# A nanobody against an endoribonuclease L-PSP/chorismate mutase-like protein

The starting design was a 112-residue nanobody that set all three CDR loops and part of its framework against an endoribonuclease L-PSP/chorismate mutase-like domain-containing protein from Hyphomicrobiales. Every structure and change in binding described here was computed, not measured.

Target sequence: MNKFNLPDPVPANGNYTPYHIDGNLIYISGQLPIRDGKLVTTAGDNSFVEIAQLQMEIVTLNILSHVMSAVDGDKNRIKSCVKLTAYLVPPEGFFEHALISNIGSDMINDFLKPPQNHTRTTIGIKSLPLGSLVEADAIFKITE

Starting design: EVQLVESGGGLVQAGGSLRLSCVASGIDADTQYMAWYRQPPGNERDWVATIGISFISYADSVKGRFTVSRDNAKNTLYLQMNSLEPEDTATYYCWDFFSEIWGQGTLVTVSS

Structure prediction before any mutation:
Amino acid sequence: MNKFNLPDPVPANGNYTPYHIDGNLIYISGQLPIRDGKLVTTAGDNSFVEIAQLQMEIVTLNILSHVMSAVDGDKNRIKSCVKLTAYLVPPEGFFEHALISNIGSDMINDFLKPPQNHTRTTIGIKSLPLGSLVEADAIFKITE
Amino acid sequence: EVQLVESGGGLVQAGGSLRLSCVASGIDADTQYMAWYRQPPGNERDWVATIGISFISYADSVKGRFTVSRDNAKNTLYLQMNSLEPEDTATYYCWDFFSEIWGQGTLVTVSS
Repeated sequence: MNKFNLPDPVPANGNYTPYHIDGNLIYISGQLPIRDGKLVTTAGDNSFVEIAQLQMEIVTLNILSHVMSAVDGDKNRIKSCVKLTAYLVPPEGFFEHALISNIGSDMINDFLKPPQNHTRTTIGIKSLPLGSLVEADAIFKITE
Repeated sequence: EVQLVESGGGLVQAGGSLRLSCVASGIDADTQYMAWYRQPPGNERDWVATIGISFISYADSVKGRFTVSRDNAKNTLYLQMNSLEPEDTATYYCWDFFSEIWGQGTLVTVSS
């Protein structure tokens, strides 16, 4: 794919690891939409959907960056995404959570051709660090 | 550093069309996420459209009339504006989300 370039992996902000490998599974810690140490957001007054679409893509790039790091850059070792969990901070009355998390699922499926659908949870929550509207974590399956 | 240069603005009659361009340049530019904004005379800058890797979104006021596209080989973002209305009169800016850089803007005037 030439649709997108993966960033350098975003380091953990705390006393934990960005990912953990156990057997054939990679557990990716919750990712925020950060690039170059800054939260990525819009320049003006944009709606939740307009900001969250952007942020979901950035979060997904950060997830994929860690997966690639975990396999030492060998994309052929990545077999599937097992689970995507997305955490949103939507406004009152917003109930179309899948509109946002579908963006992450589509990117993962495009990255891992042929696509295999993963399991998923998308939930609304009270708040996220730095005032982010989106966070996500994921589990991937790899070869030994 | 990233630099953005818009062009293609001008005077057009209502109902007409214009195509704006935004050329991005600079070492290490990552222009995967860009947007068009516009500032009508005497008003605040309004969001027009955003293009990412897998999505394009538009402000309600321009849906069906404006189309964003990108030519990655030329590092160029386009805004095709059709069925223009006097209310579309504004200075149009492109924005790069990662570098947080604005272009200088290009003026579009739509006469009735």

Numbering runs sequentially along each chain, without an antibody scheme. The binder's Tyr33, Phe55 and Phe97 gathered around Leu54 on a target helix, while its Tyr33, Ile53 and Ser54 hydrogen-bonded to target Glu57. Framework aromatics covered target Ala43, and two salt bridges reached a target loop.

## Asp30 to Asn, Glu100 to Asp

The binder's Asp30 and Glu100 made those salt bridges, to target Arg35 and Lys38 respectively. With both mutations, the modelled complex seemed far more loosely bound, and the starting design remained the running best.

No reliable pose emerged. The shorter Asp may have reached target Lys38 less easily, but the two mutations' effects could not be separated.

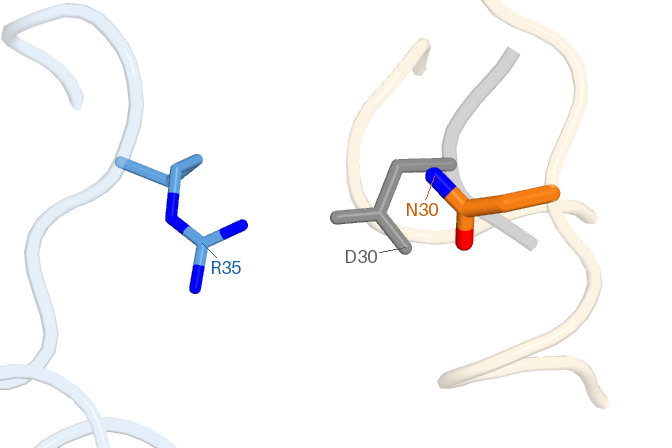
Asp30 to Asn, overlaid on the earlier pose, with the old side chain gray, the new one orange and target Arg35 blue. Dashes in these pictures mark polar contacts in a single prediction; the discussion ignores those that don't recur across predictions.

## Asp28 to Asn, Gln32 to Glu, Glu100 to Gln

In the binder, Asp28 had no lasting contact, Gln32 hydrogen-bonded to the backbone of target Asn5, and Glu100 paired with target Lys38. These mutations were expected to weaken the complex and were dropped.

Glu32 and Gln100 only grazed the target, and the binder's Asp30 lost its salt bridge too. These losses probably outweighed a new hydrogen bond from binder Tyr37 to the backbone of target Gly44.

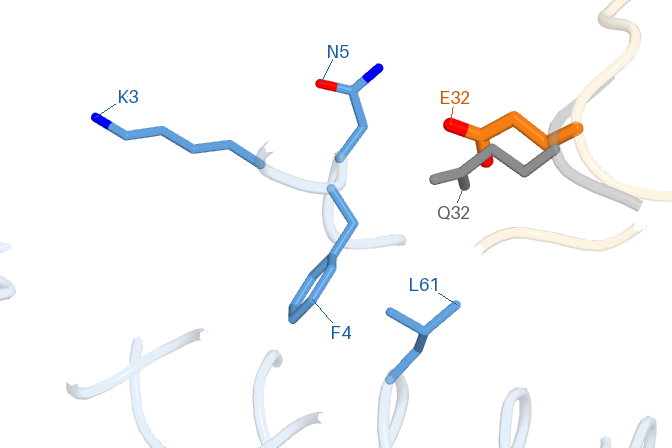
Gln32 to Glu beside target Lys3, Phe4 and Asn5.

## Ile53 to Glu, Ser54 to Gly

Both CDR2 residues hydrogen-bonded to target Glu57, and Ile53 also rested on target Phe4 and Leu61. With these mutations installed, the nanobody was predicted to be a far inferior binder and was set aside.

Its placement was uncertain. Plausibly, a carboxylate suited neither the nonpolar patch nor the nearby acid, while glycine removed a hydroxyl and loosened the loop.

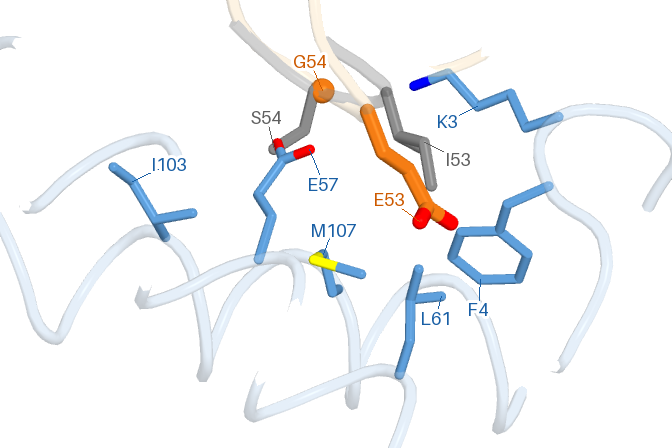
Ile53 to Glu and Ser54 to Gly, overlaid on the earlier pose near target Phe4, Glu57 and Leu61.

## Asp30 to Asn, Ile53 to Val

The binder's Asp30 paired with target Arg35, and its Ile53 lay against target Phe4 and Leu61. In prediction, this form performed far worse than the running best and was discarded.

Although both mutations were conservative, no dependable pose resulted, leaving no contacts to explain the loss.

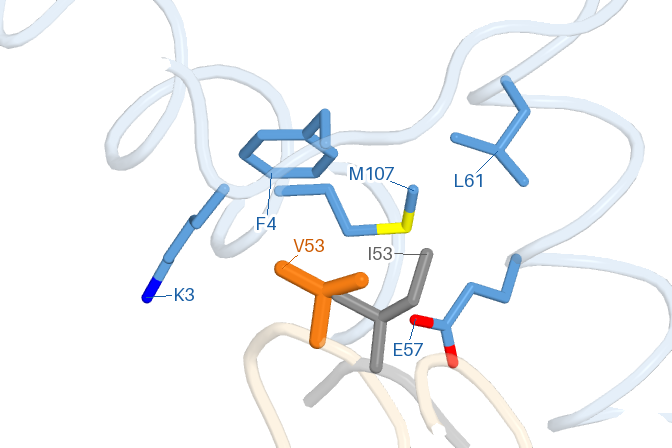
Ile53 to Val near target Phe4, Glu57 and Leu61.

## Gln32 to Ser, Tyr33 to His, Ser54 to Trp

The binder's Gln32 touched target Asn5, its Tyr33 spanned target Leu54, Glu57, Ile58 and Leu61, and its Ser54 bonded to Glu57. The combination was computed to be unfavorable to binding and was not kept.

Trp54 reached target Phe4, Met107 and Asp110, but Ser32 disengaged, His33 covered less helix, and the binder's Asp30 lost its salt bridge. Scattered losses may have offset the added surface.

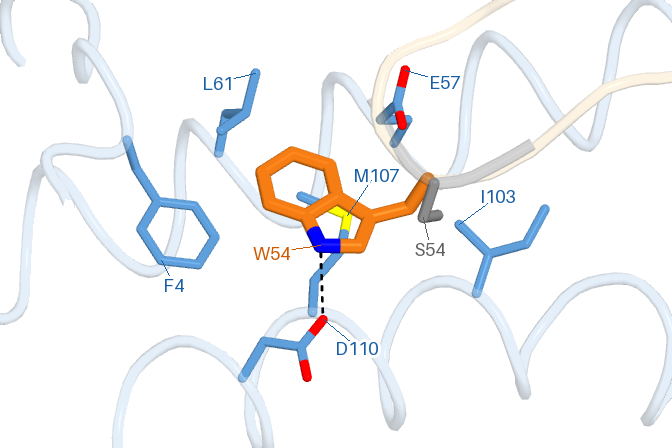
Ser54 to Trp among target Phe4, Glu57, Met107 and Asp110.

## Tyr33 to His, Phe97 to Tyr, Phe98 to Leu

The binder's Tyr33 lay along the helix. In CDR3, Phe97 touched target Thr41, Thr42 and Leu54, and Phe98 touched target Arg35, Val40 and Ile58. Predicted affinity was higher, and this variant became the running best.

His33 kept the hydrogen bond to target Glu57, Leu98 rested on target Val40, and Tyr97 gained a hydrogen bond to target Glu50. Polar rings may suit a helix that mixes acids with nonpolar residues, though no mutation was tested alone.

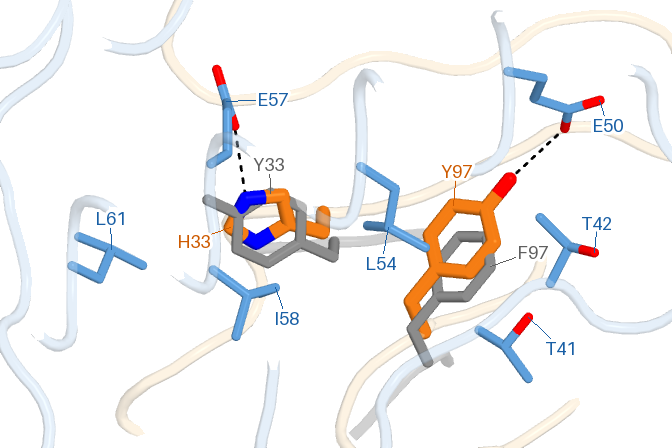
Tyr33 to His and Phe97 to Tyr along target Glu50, Leu54 and Glu57.

## Gly52 to Asp, Ser54 to Arg, Phe55 to Asn

In CDR2, Gly52 brushed target Glu57, Ser54 bonded to it and to the backbone of target Ile103, and Phe55 covered target Gln53, Leu54, Glu57 and Ile103. With these mutations, the predicted complex seemed much more loosely bound, so the running best stood.

No trustworthy pose was found. An acid beside target Glu57 and the loss of a packed ring were both possible causes.

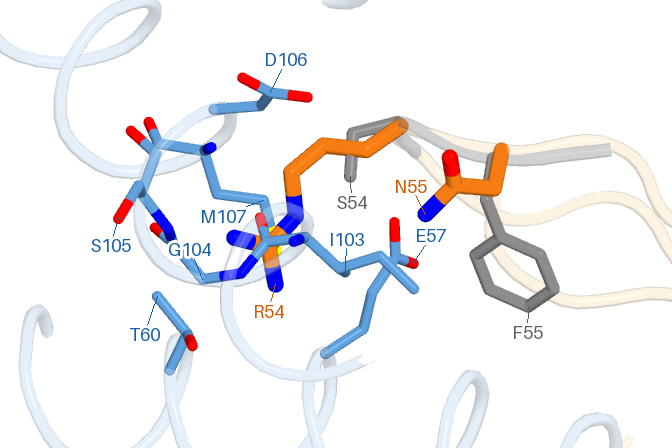
Phe55 to Asn and Ser54 to Arg, overlaid on the earlier pose near target Glu57, Ile103 and Asp106.

## Ala29 to Leu, Ile53 to Thr, Phe55 to Met

The binder's Ala29 made no persistent contact, its Ile53 touched target Phe4, Glu57 and Leu61, and its Phe55 lay on the helix. The mutations were expected to weaken the complex greatly and were rejected.

The pose was unresolved, but a smaller polar residue and a flexible one may have packed less well in CDR2.

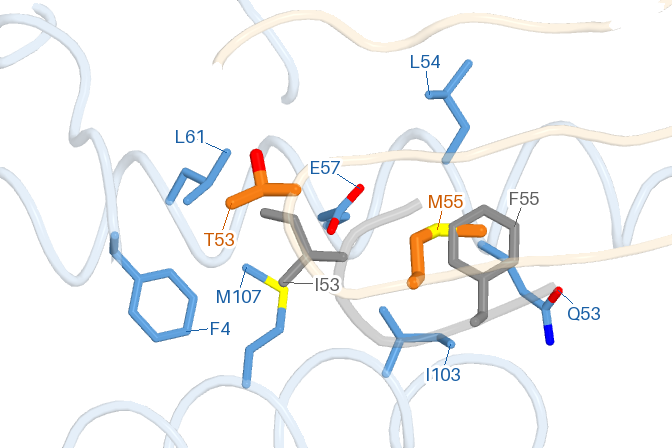
Ile53 to Thr and Phe55 to Met near target Phe4, Leu54, Glu57 and Ile103.

## Gln32 to Tyr, Phe55 to Asn, Glu100 to Thr

These binder residues engaged the target at Asn5, around Leu54 and at Lys38, respectively. With the mutations installed, the nanobody was modelled as a far inferior binder and went no further.

Tyr32 and Thr100 found no steady partners. Asn55 hydrogen-bonded to target Gln53 and Glu57 but no longer covered target Leu54, suggesting that the new bonds did not repay the lost packing and salt bridge.

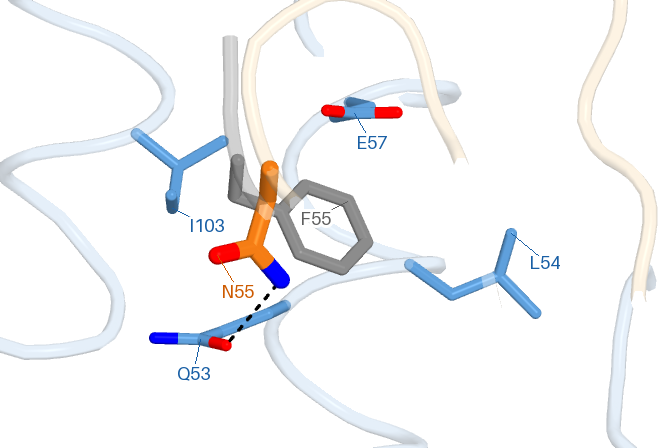
Phe55 to Asn beside target Gln53, Leu54, Glu57 and Ile103.

## Asp30 to Val, Gln32 to Lys

In CDR1, Asp30 paired with target Arg35 and Gln32 bonded to target Asn5. This form was predicted to perform on a par with the running best, which was retained.

Val30 made no lasting contact and Lys32 merely brushed Asn5. Either the old contacts mattered little, or new hydrogen bonds from the binder's Tyr37 and Ser57 compensated.

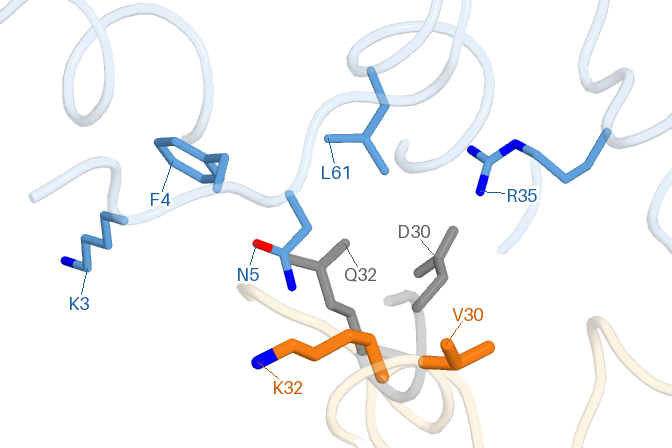
Gln32 to Lys and Asp30 to Val near target Asn5 and Arg35.

## Gln32 to Asp, Ser54 to Leu

The binder's Gln32 hydrogen-bonded to target Asn5, and its Ser54 to target Glu57 and Ile103. Placed in the running best, the pair seemed favorable to predicted binding and was carried forward.

Asp32 had no steady contact. The binder's new Leu54 kept the backbone bond to Glu57 and settled against target Met107 and Asp110, while its Tyr37 and Ser57 bonded to target Glu50 and Gln53. The added packing may have contributed.

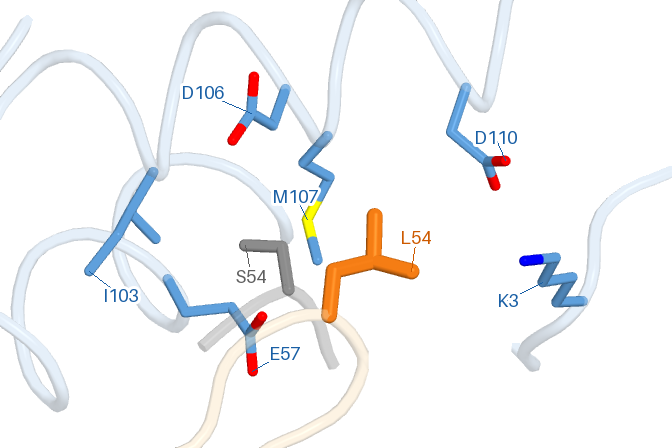
Ser54 to Leu near target Glu57, Met107 and Asp110.

## Phe55 to Trp, Glu100 to Gln

The binder's Phe55 covered target Gln53, Leu54, Glu57 and Ile103, and its Glu100 paired with target Lys38. Computed affinity was far lower than for the running best, and the variant was dropped.

Trp55 kept those neighbors and added a hydrogen bond to Glu57, but Gln100 disengaged, and the recently gained bonds from binder Tyr37 and Ser57 vanished. The lost charge, a shift around the larger ring, or both could have been responsible.

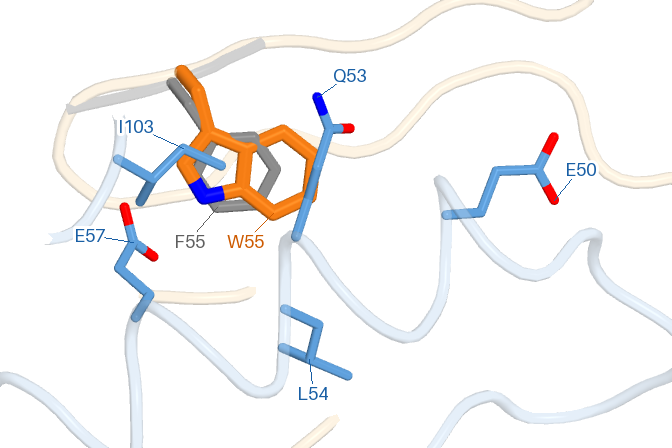
Phe55 to Trp among target Gln53, Leu54, Glu57 and Ile103.

## Leu54 to Tyr, Ser99 to Lys

The binder's Leu54 lay against target Met107 and Asp110, while its Ser99 had no regular partner. With both mutations, the modelled complex seemed more tightly bound and became the running best.

Tyr54 extended its reach to target Lys3, Phe4 and Asp106 and hydrogen-bonded to Asp110, although binder Ile53 gave up some packing. Lys99 made no steady contact, so the tyrosine was the likelier cause, though an effect of charge could not be excluded.

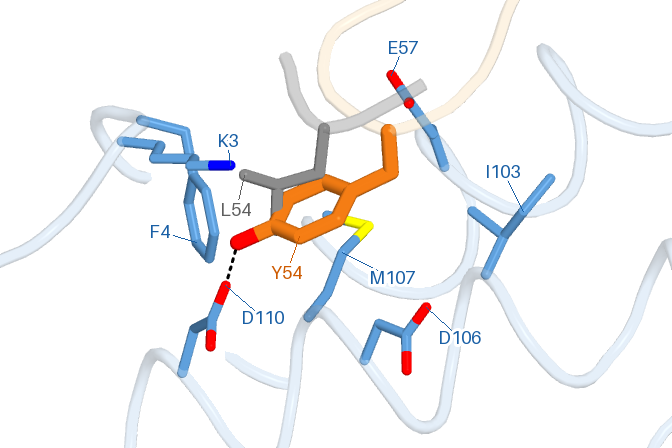
Leu54 to Tyr among target Lys3, Phe4, Asp106, Met107 and Asp110.

## Ile53 to Arg, Tyr97 to Asn

The binder's Ile53 now touched target Lys3, while its Tyr97 bonded to target Glu50 and covered target Ile51 and Leu54. The pair was expected to weaken the complex severely and was not adopted.

Arg53 kept the backbone bond to target Glu57 and lay on target Leu61, while Asn97 retained only target Leu54. Losing the ring and its hydrogen bond probably accounted for part of the decline.

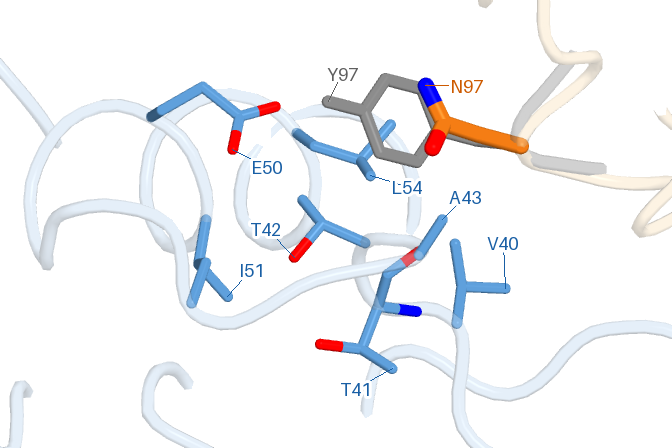
Tyr97 to Asn near target Glu50, Ile51 and Leu54.

## His33 to Tyr, Tyr97 to Phe

These mutations restored two starting residues. The binder's His33 and Tyr97 both touched target Leu54 and bonded to target Glu57 and Glu50, respectively. In prediction, this form performed far worse than the running best, which stayed in place.

Tyr33 touched more of the helix, but Phe97 lacked the hydroxyl to engage Glu50, and binder Tyr37 lost its bond to that acid too. The result supported His33 and Tyr97 as a pair without dividing the credit.

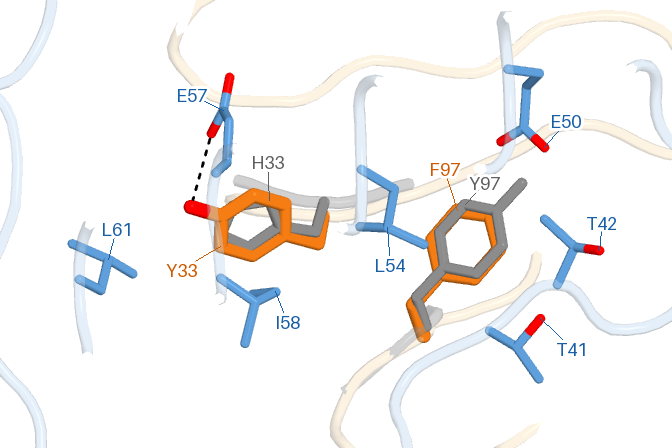
Tyr97 to Phe and His33 to Tyr along target Glu50, Leu54 and Glu57.

## The final design

The best design overall was the variant that introduced Leu54 to Tyr and Ser99 to Lys. It differed from the start by Asp32, His33, Tyr54, Tyr97, Leu98 and Lys99, had a confidently modelled interface, and was predicted to bind far better.

Final sequence: EVQLVESGGGLVQAGGSLRLSCVASGIDADTDHMAWYRQPPGNERDWVATIGIYFISYADSVKGRFTVSRDNAKNTLYLQMNSLEPEDTATYYCWDYLKEIWGQGTLVTVSS

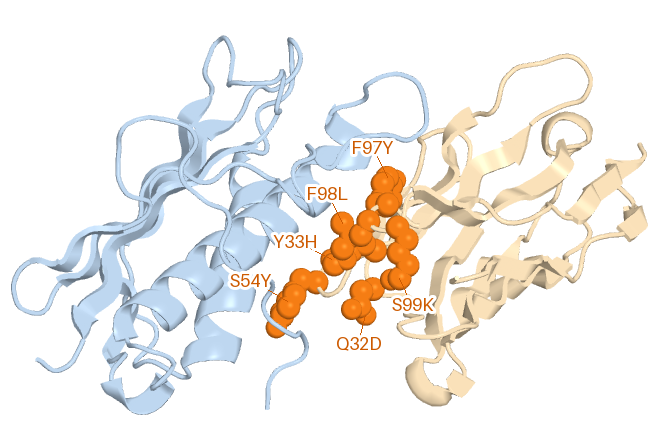
The final complex, with the target pale blue, the binder pale orange and side chains that differ from the start as orange spheres.

## What this target wants from a binder

The predictions favored rings that both pack and hydrogen-bond to an acid: binder His33 with target Glu57, Tyr97 with target Glu50, and Tyr54 with target Asp110. Around them, the binder's Phe55 and Leu98 supplied nonpolar packing, its framework aromatics covered target Ala43 and Glu50, and its Glu100 paired with target Lys38. Binder position 32 needed no contact, and the salt bridge at position 30 was dispensable in one variant.

Every variant that replaced the binder's Ile53, Phe55 or Glu100 was predicted to bind worse, as were both that put an acid in CDR2 near target Glu57. Each carried other mutations, so these lessons remain inferences. On balance, the predictions favored keeping isoleucine at 53, phenylalanine at 55 and the longer acid at 100, and avoiding new negative charge against the target's acidic helix.